# Reading a minibinder's interface with bacterial ferritin

A leucine on one helix of bacterial ferritin, an iron-storage protein, marks the site studied here. A 78-residue minibinder meets it with both a strand and a helix.

Target sequence: MISKALQKELIIQLNKEFHSAYIYLGMSAYSSKEGFNGAASWFLIQYQEEVSHGMKLFKYLEDQNVELSLPTIDAVKVEYKSLLDVFKKSLAHEQTMTKNLNNLSDLAMKDKDHATYNLLQWYVTEQVEEEATVGEIIDHIKLVGDNGYGLYTIDKELASRSFVDPTQE

Starting binder: GNSPNVTARPEKSPNPGRYIIYVNEDGKPYTAKMSKEFLERIIEAMERLLRERDDPEARAVYEALKKALEEIKRRYGE

Predicted complex (target, then binder):
């Protein structure tokens, strides 16, 4: 049985997962407008991954008979200075999500809620990969600097990403 | 002024087909992880830029990355 305090925090996290999808949709829109179609595709796939993260948590809460509320998802601001800036802001966002998931894991552990703790560890592991992947992209952009051919090369590499639902197992 | 001093030293990554490129740019270290094929494309992109403009900083990075690619080919057989 999930504690009432933990249920409330998980519902907040569910909202944050869909807000994360909305953020990535905005990053995709920015990238497309600036002519970085590979980055736009990459962020659209990230949008799909965040939706899958939300749906995994939603299904868990249903399986646990949690009474759901679905509050407003905050608006996102689509303002970025460069390809480097949009990926730096993606990393900062992922770091905030990691902090939130760690705090939830601590609460589940305090409650001795093994099922919820186990569910959250899947998310914690996903965050390690998400931060590493974005960090690598940032490193590549820093390496090429303002070289337009370099940025085009990176953009083409980003276009090779395909969506694979990470929650399917 | 001063000519840029850039070095790049490759190491094989635990991930198959990938390398860690330890870059030092005028005393400022950083790393970049990539496949040999992607490194080749980055080098080509820098060569294209250098055909169009005299850019000593880009040339220094380009020469360092070319040496890193040669080291990869020598040590790991391409």
């Amino acid at each position: 049985m999930i504690s009432k305090a933990l249920q409330k925090e998980l519902i907040i996290q569910l909202n944050k997962e869909f807000h994360s999808a909305y953020i990535y949709l905005g990053m995709s829109a920015y990238s497309s407008k600036e002519g970085f179609n590979g980055a736009a595709s990459w962020f659209l796939i990230q949008y799909q991954e965040e939706v899958s993260h939300g749906m995994k948590l939603f299904k868990y809460l249903e399986d646990q008979n949690v009474e759901l509320s679905l509050p407003t998802i905050d608006a996102v601001k689509v303002e970025y200075k460069s390809l480097l800036d949009v990926f730096k802001k993606s990393l900062a966002h992922e770091q905030t999500m990691t902090k939130n998931l760690n705090n939830l894991s601590d609460l589940a552990m305090k409650d001795k809620d093994h099922a919820t703790y186990n569910l959250l560890q899947w998310y914690v592991t996903e965050q390690v990969e998400e931060e590493a992947t974005v960090g690598e992209i940032i490193d590549h952009i820093k390496l090429v600097g303002d070289n337009g051919y370099g940025l085009y090369t990176i953009d083409k590499e980003l276009a090779s990403r395909s969506f694979v639902d990470p929650t399917q197992e | 002024g001063n000519s840029p001093n850039v070095t790049a030293r490759p190491e094989k990554s635990p991930n198959p087909g990938r390398y860690i490129i330890y870059v030092n740019e005028d005393g400022k270290p950083y790393t970049a992880k990539m496949s040999k094929e992607f490194l080749e494309r980055i080098i080509e992109a820098m060569e294209r830029l250098l055909r169009e403009r005299d850019d000593p900083e880009a040339r220094a990075v380009y020469e360092a990355l070319k040496k890193a690619l040669e080291e990869i080919k020598r040590r790991y057989g391409e």

All structures and effects described here come from computation, and none from experiment.

The leucine is target Leu143, and binder Tyr30, Val61 and Leu65 gather around it. The binder's first helix lies across a neighboring surface that includes target His140, Val144, Tyr149 and Thr153. Binder Arg18, Arg41 and Arg53 form salt bridges with target Glu136, Glu157 and Asp146, respectively.

Each trial makes one or more swaps in the binder and is compared with the reference, the best design so far. The starting binder is the first reference.

## The first helix and its neighbors

Trial 1 makes the swap R41M, and predicted binding is essentially unchanged. Binder Arg41 pairs with target Glu157, whereas the uncharged methionine rests against target Thr153. Either the salt bridge contributes little or the new packing makes up for it. The reference keeps its arginine.

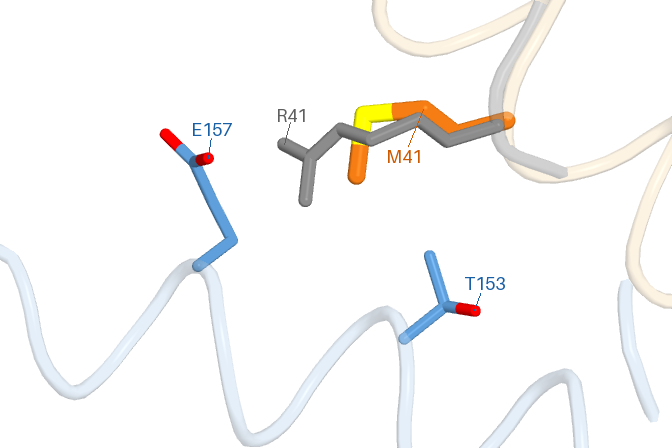
R41M beside target Thr153 and Glu157, with the old side chain gray, the new one orange and target residues blue. Here and below, any dashes link polar atoms that lie close in one sampled model; a bond that most other predictions lack is treated as absent in the text.

Trial 2 combines F38Y, E52L and R53K and ranks far worse. In the reference, binder Phe38 sits against target His140, Thr153, Ile154 and Glu157, Glu52 hydrogen-bonds to target Tyr149, and Arg53 pairs with target Asp146. The variant cannot be placed reliably on ferritin. An awkwardly buried hydroxyl, a lost hydrogen bond or lysine's shorter reach could each contribute.

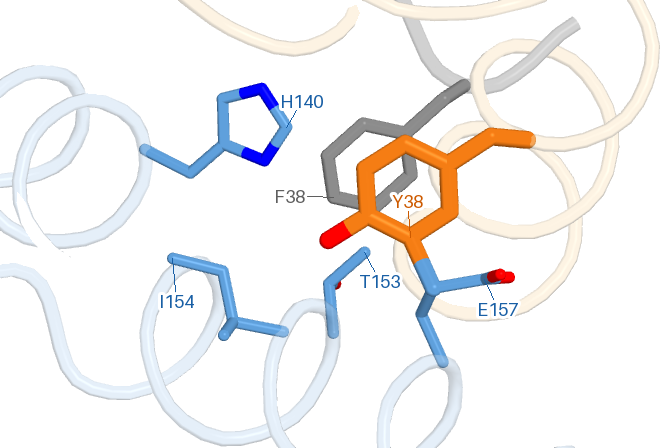
F38Y among target His140, Thr153, Ile154 and Glu157.

In trial 3, A45Q, R48L and V61L are predicted to destabilize the complex severely. Binder Ala45 makes a backbone hydrogen bond with target Asn147 and, like Arg48, lies against target Tyr149, while Val61 meets target Leu143. No dependable bound structure emerges. Glutamine may need more room than the alanine site offers, although the other swaps could also be responsible.

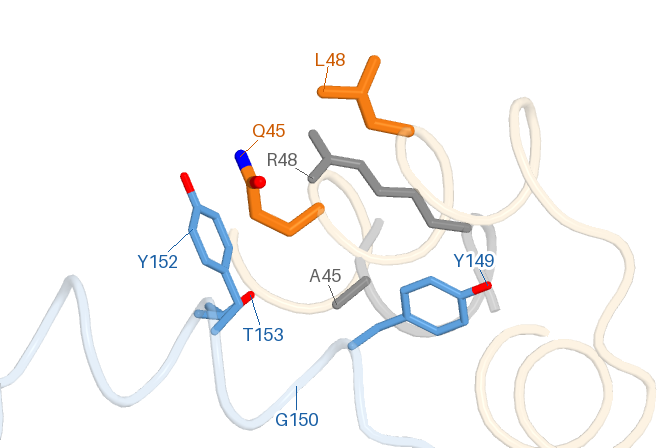
A45Q and R48L near target Tyr149, Gly150, Tyr152 and Thr153.

Trial 4 brings together Y30F, F38L and A45L, and predicted binding is greatly reduced. The swaps remove a hydroxyl from the ring beside target Leu143, take away the ring beside target His140, and add bulk beside target Tyr149. With the variant's placement uncertain, no single cause can be traced, but nonpolar character alone seems insufficient at these positions.

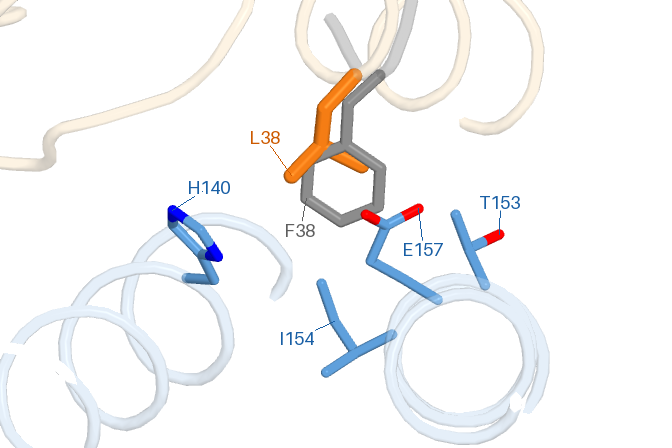
F38L with target His140, Thr153, Ile154 and Glu157.

With F38S, I42T and M46H, trial 5 ranks far below the reference. Binder Phe38 and Ile42 form a hydrophobic ridge, with Ile42 covering target Val144 and Thr153, while Met46 only grazes target Leu143, Val144 and Asn147. The variant has no trustworthy binding arrangement, plausibly because a smaller, more polar ridge buries this surface poorly.

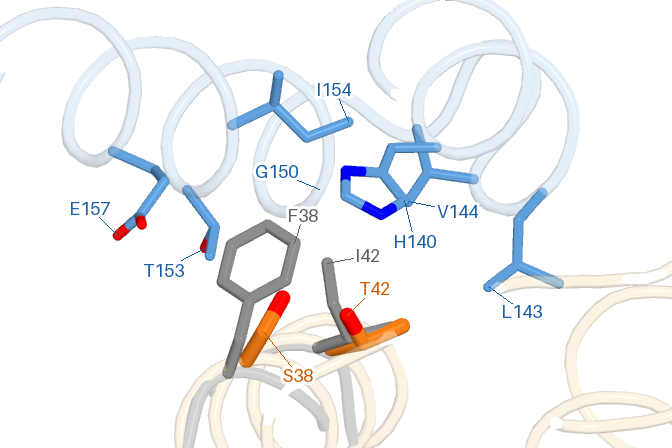
F38S and I42T, overlaid on the reference pose, near target His140, Val144, Thr153 and Ile154.

Trial 6 applies F38L, R41E and I42L, which are predicted to destabilize the complex greatly. The leucines keep the ridge hydrophobic but reshape it where it meets target His140, Val144 and Thr153, and the glutamate reverses the charge facing target Glu157. The modelled complex is too uncertain to reveal new contacts, and the starting binder remains the reference.

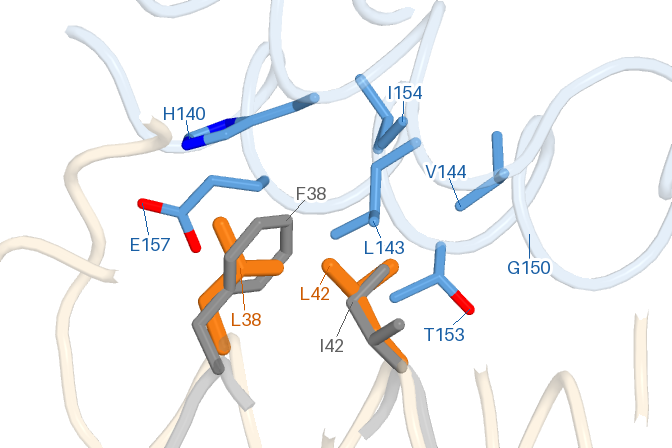
F38L and I42L facing target His140, Val144, Thr153 and Ile154.

Trial 7 takes R41E alone, and predicted binding is improved. The salt bridge to target Glu157 disappears, and binder Glu41 merely brushes target Thr153, so the contacts do not explain the gain. The result does suggest that this bridge is dispensable and that the previous trial suffers from one or both leucine swaps. R41E is carried into the new reference.

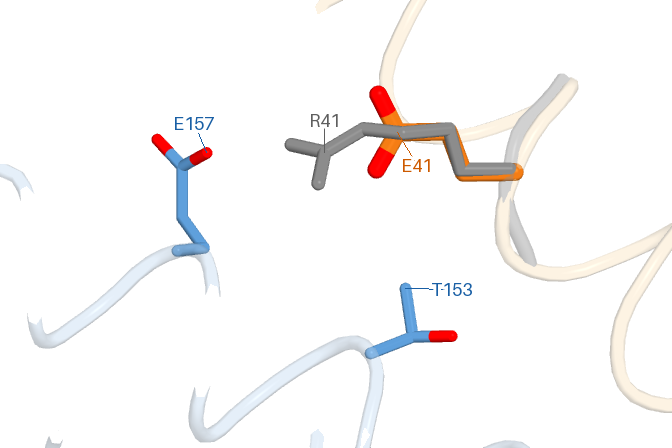
R41E next to target Thr153 and Glu157.

## The third strand and the helix beside it

In trial 8, Y30L is predicted to stabilize the complex. Binder Tyr30, on the third strand, lies against target Leu143. Leucine keeps that contact and also reaches target Asp139 and Lys142, while binder Met46 now settles against Leu143. A compact, branched side chain may follow this helical surface better than a flat ring, since even charged residues offer carbon atoms for packing. Y30L joins R41E in the reference.

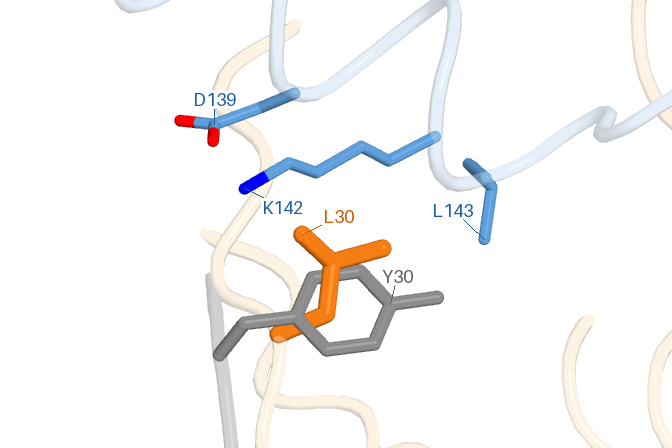
Y30L against target Asp139, Lys142 and Leu143.

Trial 9, with M34L, F38W and E41F, ranks much worse. In the reference, binder Met34 only skims target His140 and Leu143, and Glu41 skims target Thr153 and Lys156, whereas Phe38 is closely engaged. Crowding by the larger tryptophan is therefore a reasonable suspicion, but the swaps are not separated and the variant yields no reliable pose.

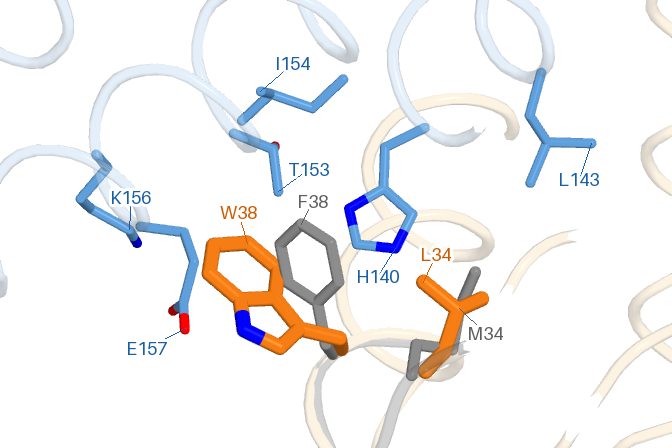
F38W and M34L, overlaid on the reference pose, near target His140, Leu143, Ile154 and Glu157.

## Around target Tyr149

Trial 10 introduces R48F, and predicted binding is reduced. Both arginine and phenylalanine lean on target Tyr149, so the ring gains no new partner, and elsewhere binder Met46 loses its packing against target Leu143. Arginine's flexible chain and positive charge may suit the tyrosine ring better, or the cost may lie in that more distant loss.

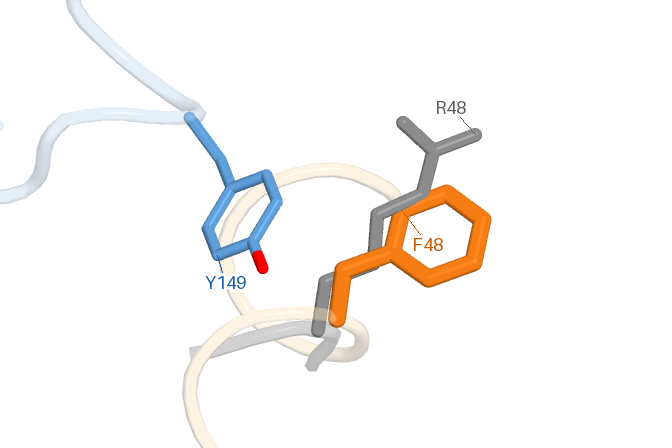
R48F beside target Tyr149.

A45S, in trial 11, leaves predicted binding about the same. Serine preserves alanine's backbone hydrogen bond with target Asn147 and its contact with target Tyr149, and adds a further hydrogen bond to Asn147. The new bond may only repay the cost of taking a hydroxyl out of water. Alanine stays in the reference.

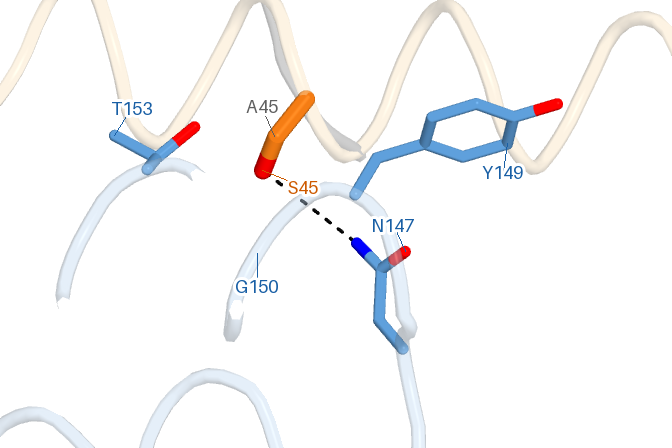
A45S among target Asn147, Tyr149, Gly150 and Thr153.

## Along the target helix from Glu136 to Val144

Trial 12 makes the swap T31Y and ranks worse. Binder Thr31 has only a glancing contact with target Asp139, and the much larger tyrosine does no more. The contacts offer no explanation for the decline.

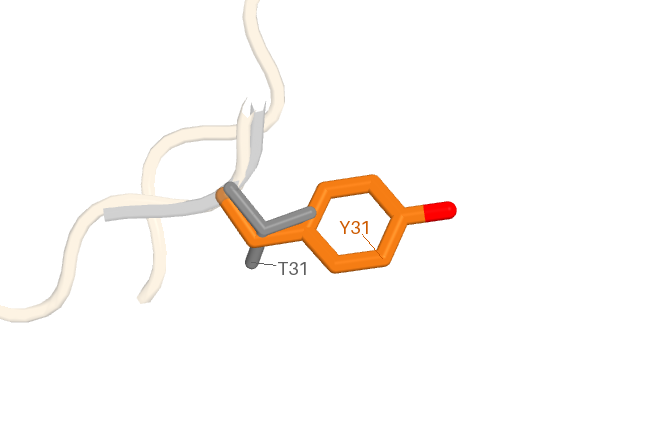
T31Y, with no target residue near enough to be drawn.

In trial 13, I42F is predicted to destabilize the complex severely. Binder Ile42 fits against target Val144 and Thr153, but with phenylalanine the binder finds no well-defined position. Here the loss belongs to a single swap. Since both residues are hydrophobic, the likely problem is the size and shape of the rigid ring.

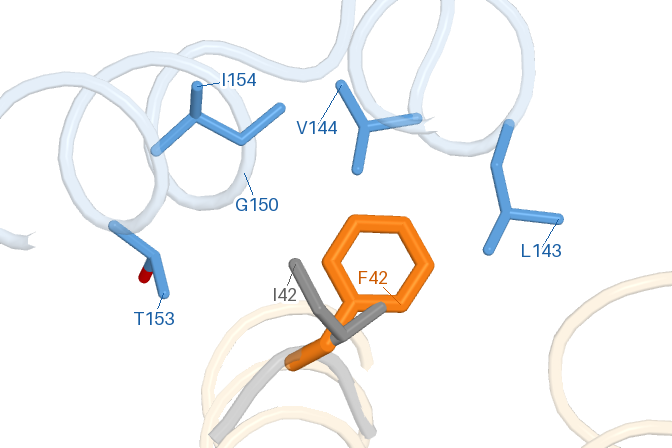
I42F, overlaid on the reference pose, near target Leu143, Val144, Gly150, Thr153 and Ile154.

Trial 14 groups E41A, A45L and M46F, and predicted binding is sharply reduced. Binder Ala41 has no lasting target contact, and Phe46 only grazes target Leu143 and Val144. Binder Leu45 presses against target Val144, Tyr149 and Gly150 but lacks alanine's backbone hydrogen bond to Asn147.

The changes spread: binder Ile42 loses target Thr153, binder Leu49 moves from target Asn147 to Tyr149, and binder Arg53 loses its bridge to target Asp146. One reading is that a bulky residue at position 45 pushes the helix out of its seat.

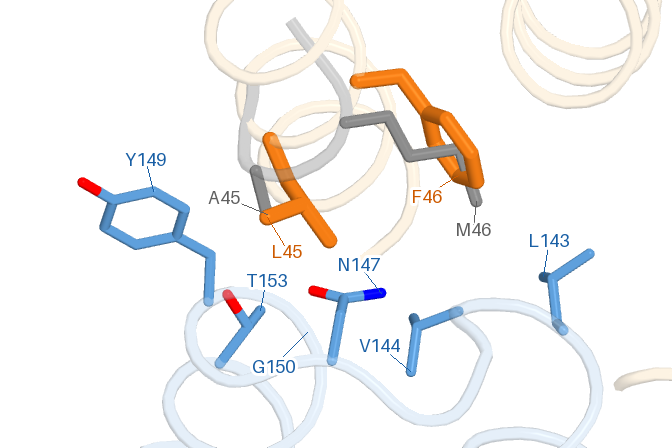
A45L and M46F near target Leu143, Val144, Asn147, Tyr149 and Gly150.

R18N, L30Q and L65I make up trial 15, which ranks far worse. Binder Asn18 gives up arginine's bridge to target Glu136, Gln30 retains only a faint contact with target Lys142, and Ile65 still meets target Leu143.

The binder also shifts. Its Ala32, Met34 and Ala45 gain packing against target Asp139, Leu143 and Thr153, respectively, but its Lys33 loses a backbone hydrogen bond with target His140, and its Phe38 leaves target Thr153 and Ile154. Weaker anchoring at positions 18 and 30 may allow this slide.

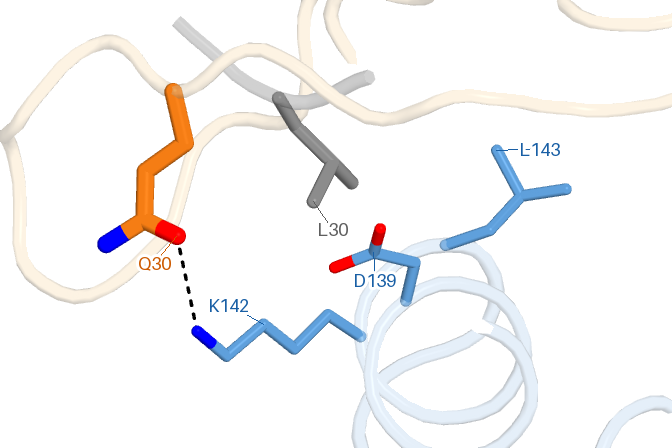
L30Q beside target Asp139, Lys142 and Leu143.

Trial 16 carries T31H, F38L and A45T, and predicted binding is greatly reduced. Binder Thr31 is peripheral, but the other swaps remove the ring against target His140 and put a branched side chain beside target Asn147 and Tyr149. Either could disturb the fit, though there is no credible bound model to inspect. The reference still holds just R41E and Y30L.

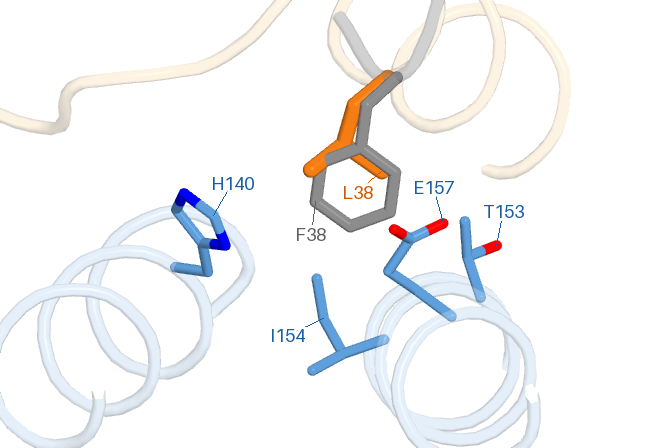
F38L amid target His140, Thr153, Ile154 and Glu157.

Trial 17 combines E41A, M46F and V61K, which are predicted to stabilize the complex greatly. Binder Ala41 remains marginal beside target Thr153, and Phe46 rests on target Val144, whereas methionine meets Leu143. On the second helix, binder Val61 only brushes target Leu143 in the reference, but Lys61 packs against it and hydrogen-bonds to its backbone.

Lysine may suit this spot because its long carbon chain can cover the leucine while its amino group reaches a backbone oxygen. Trial 14 shares E41A and M46F, so the contrast points to keeping Ala45, adding Lys61, or both. All three swaps are carried forward.

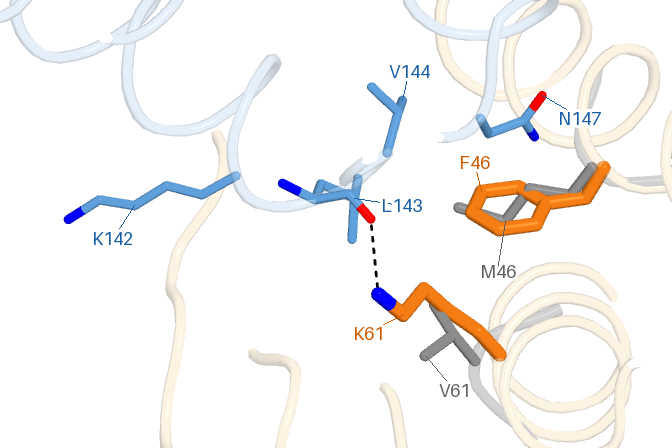
M46F and V61K around target Lys142, Leu143, Val144 and Asn147.

## The interface as a whole

The best design overall comes from trial 17. It carries Y30L, R41A, M46F and V61K relative to the start, ranks far better than that design, and has a confidently predicted interface.

Final binder: GNSPNVTARPEKSPNPGRYIIYVNEDGKPLTAKMSKEFLEAIIEAFERLLRERDDPEARAKYEALKKALEEIKRRYGE

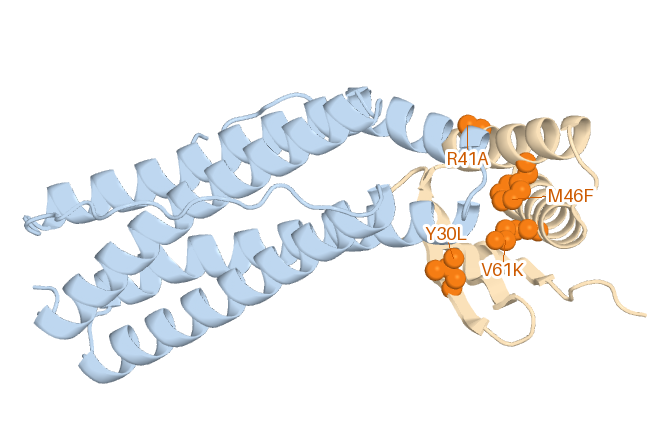
The final complex, with ferritin pale blue, the binder pale orange and side chains that differ from the start as orange spheres.

The predictions favor close packing around target Leu143 and Val144. Leucine is preferred to tyrosine at binder position 30, while Phe46 and Lys61 are supported as a group with Ala41. On the first helix, the favored designs keep an aromatic Phe38, a branched Ile42 and a small residue, alanine or serine, at 45. Arginine is preferred to phenylalanine at 48, against target Tyr149.

These designs also retain salt bridges from binder Arg18 and Arg53 and hydrogen bonds from Lys33, Ala45 and Glu52, although no trial isolates their value. Position 41 appears not to need a salt bridge.

The predictions argue against phenylalanine at binder position 42 and tyrosine at 31. They also discourage replacing Phe38 or enlarging position 45 beyond serine, with the caution that those changes appear only alongside other swaps.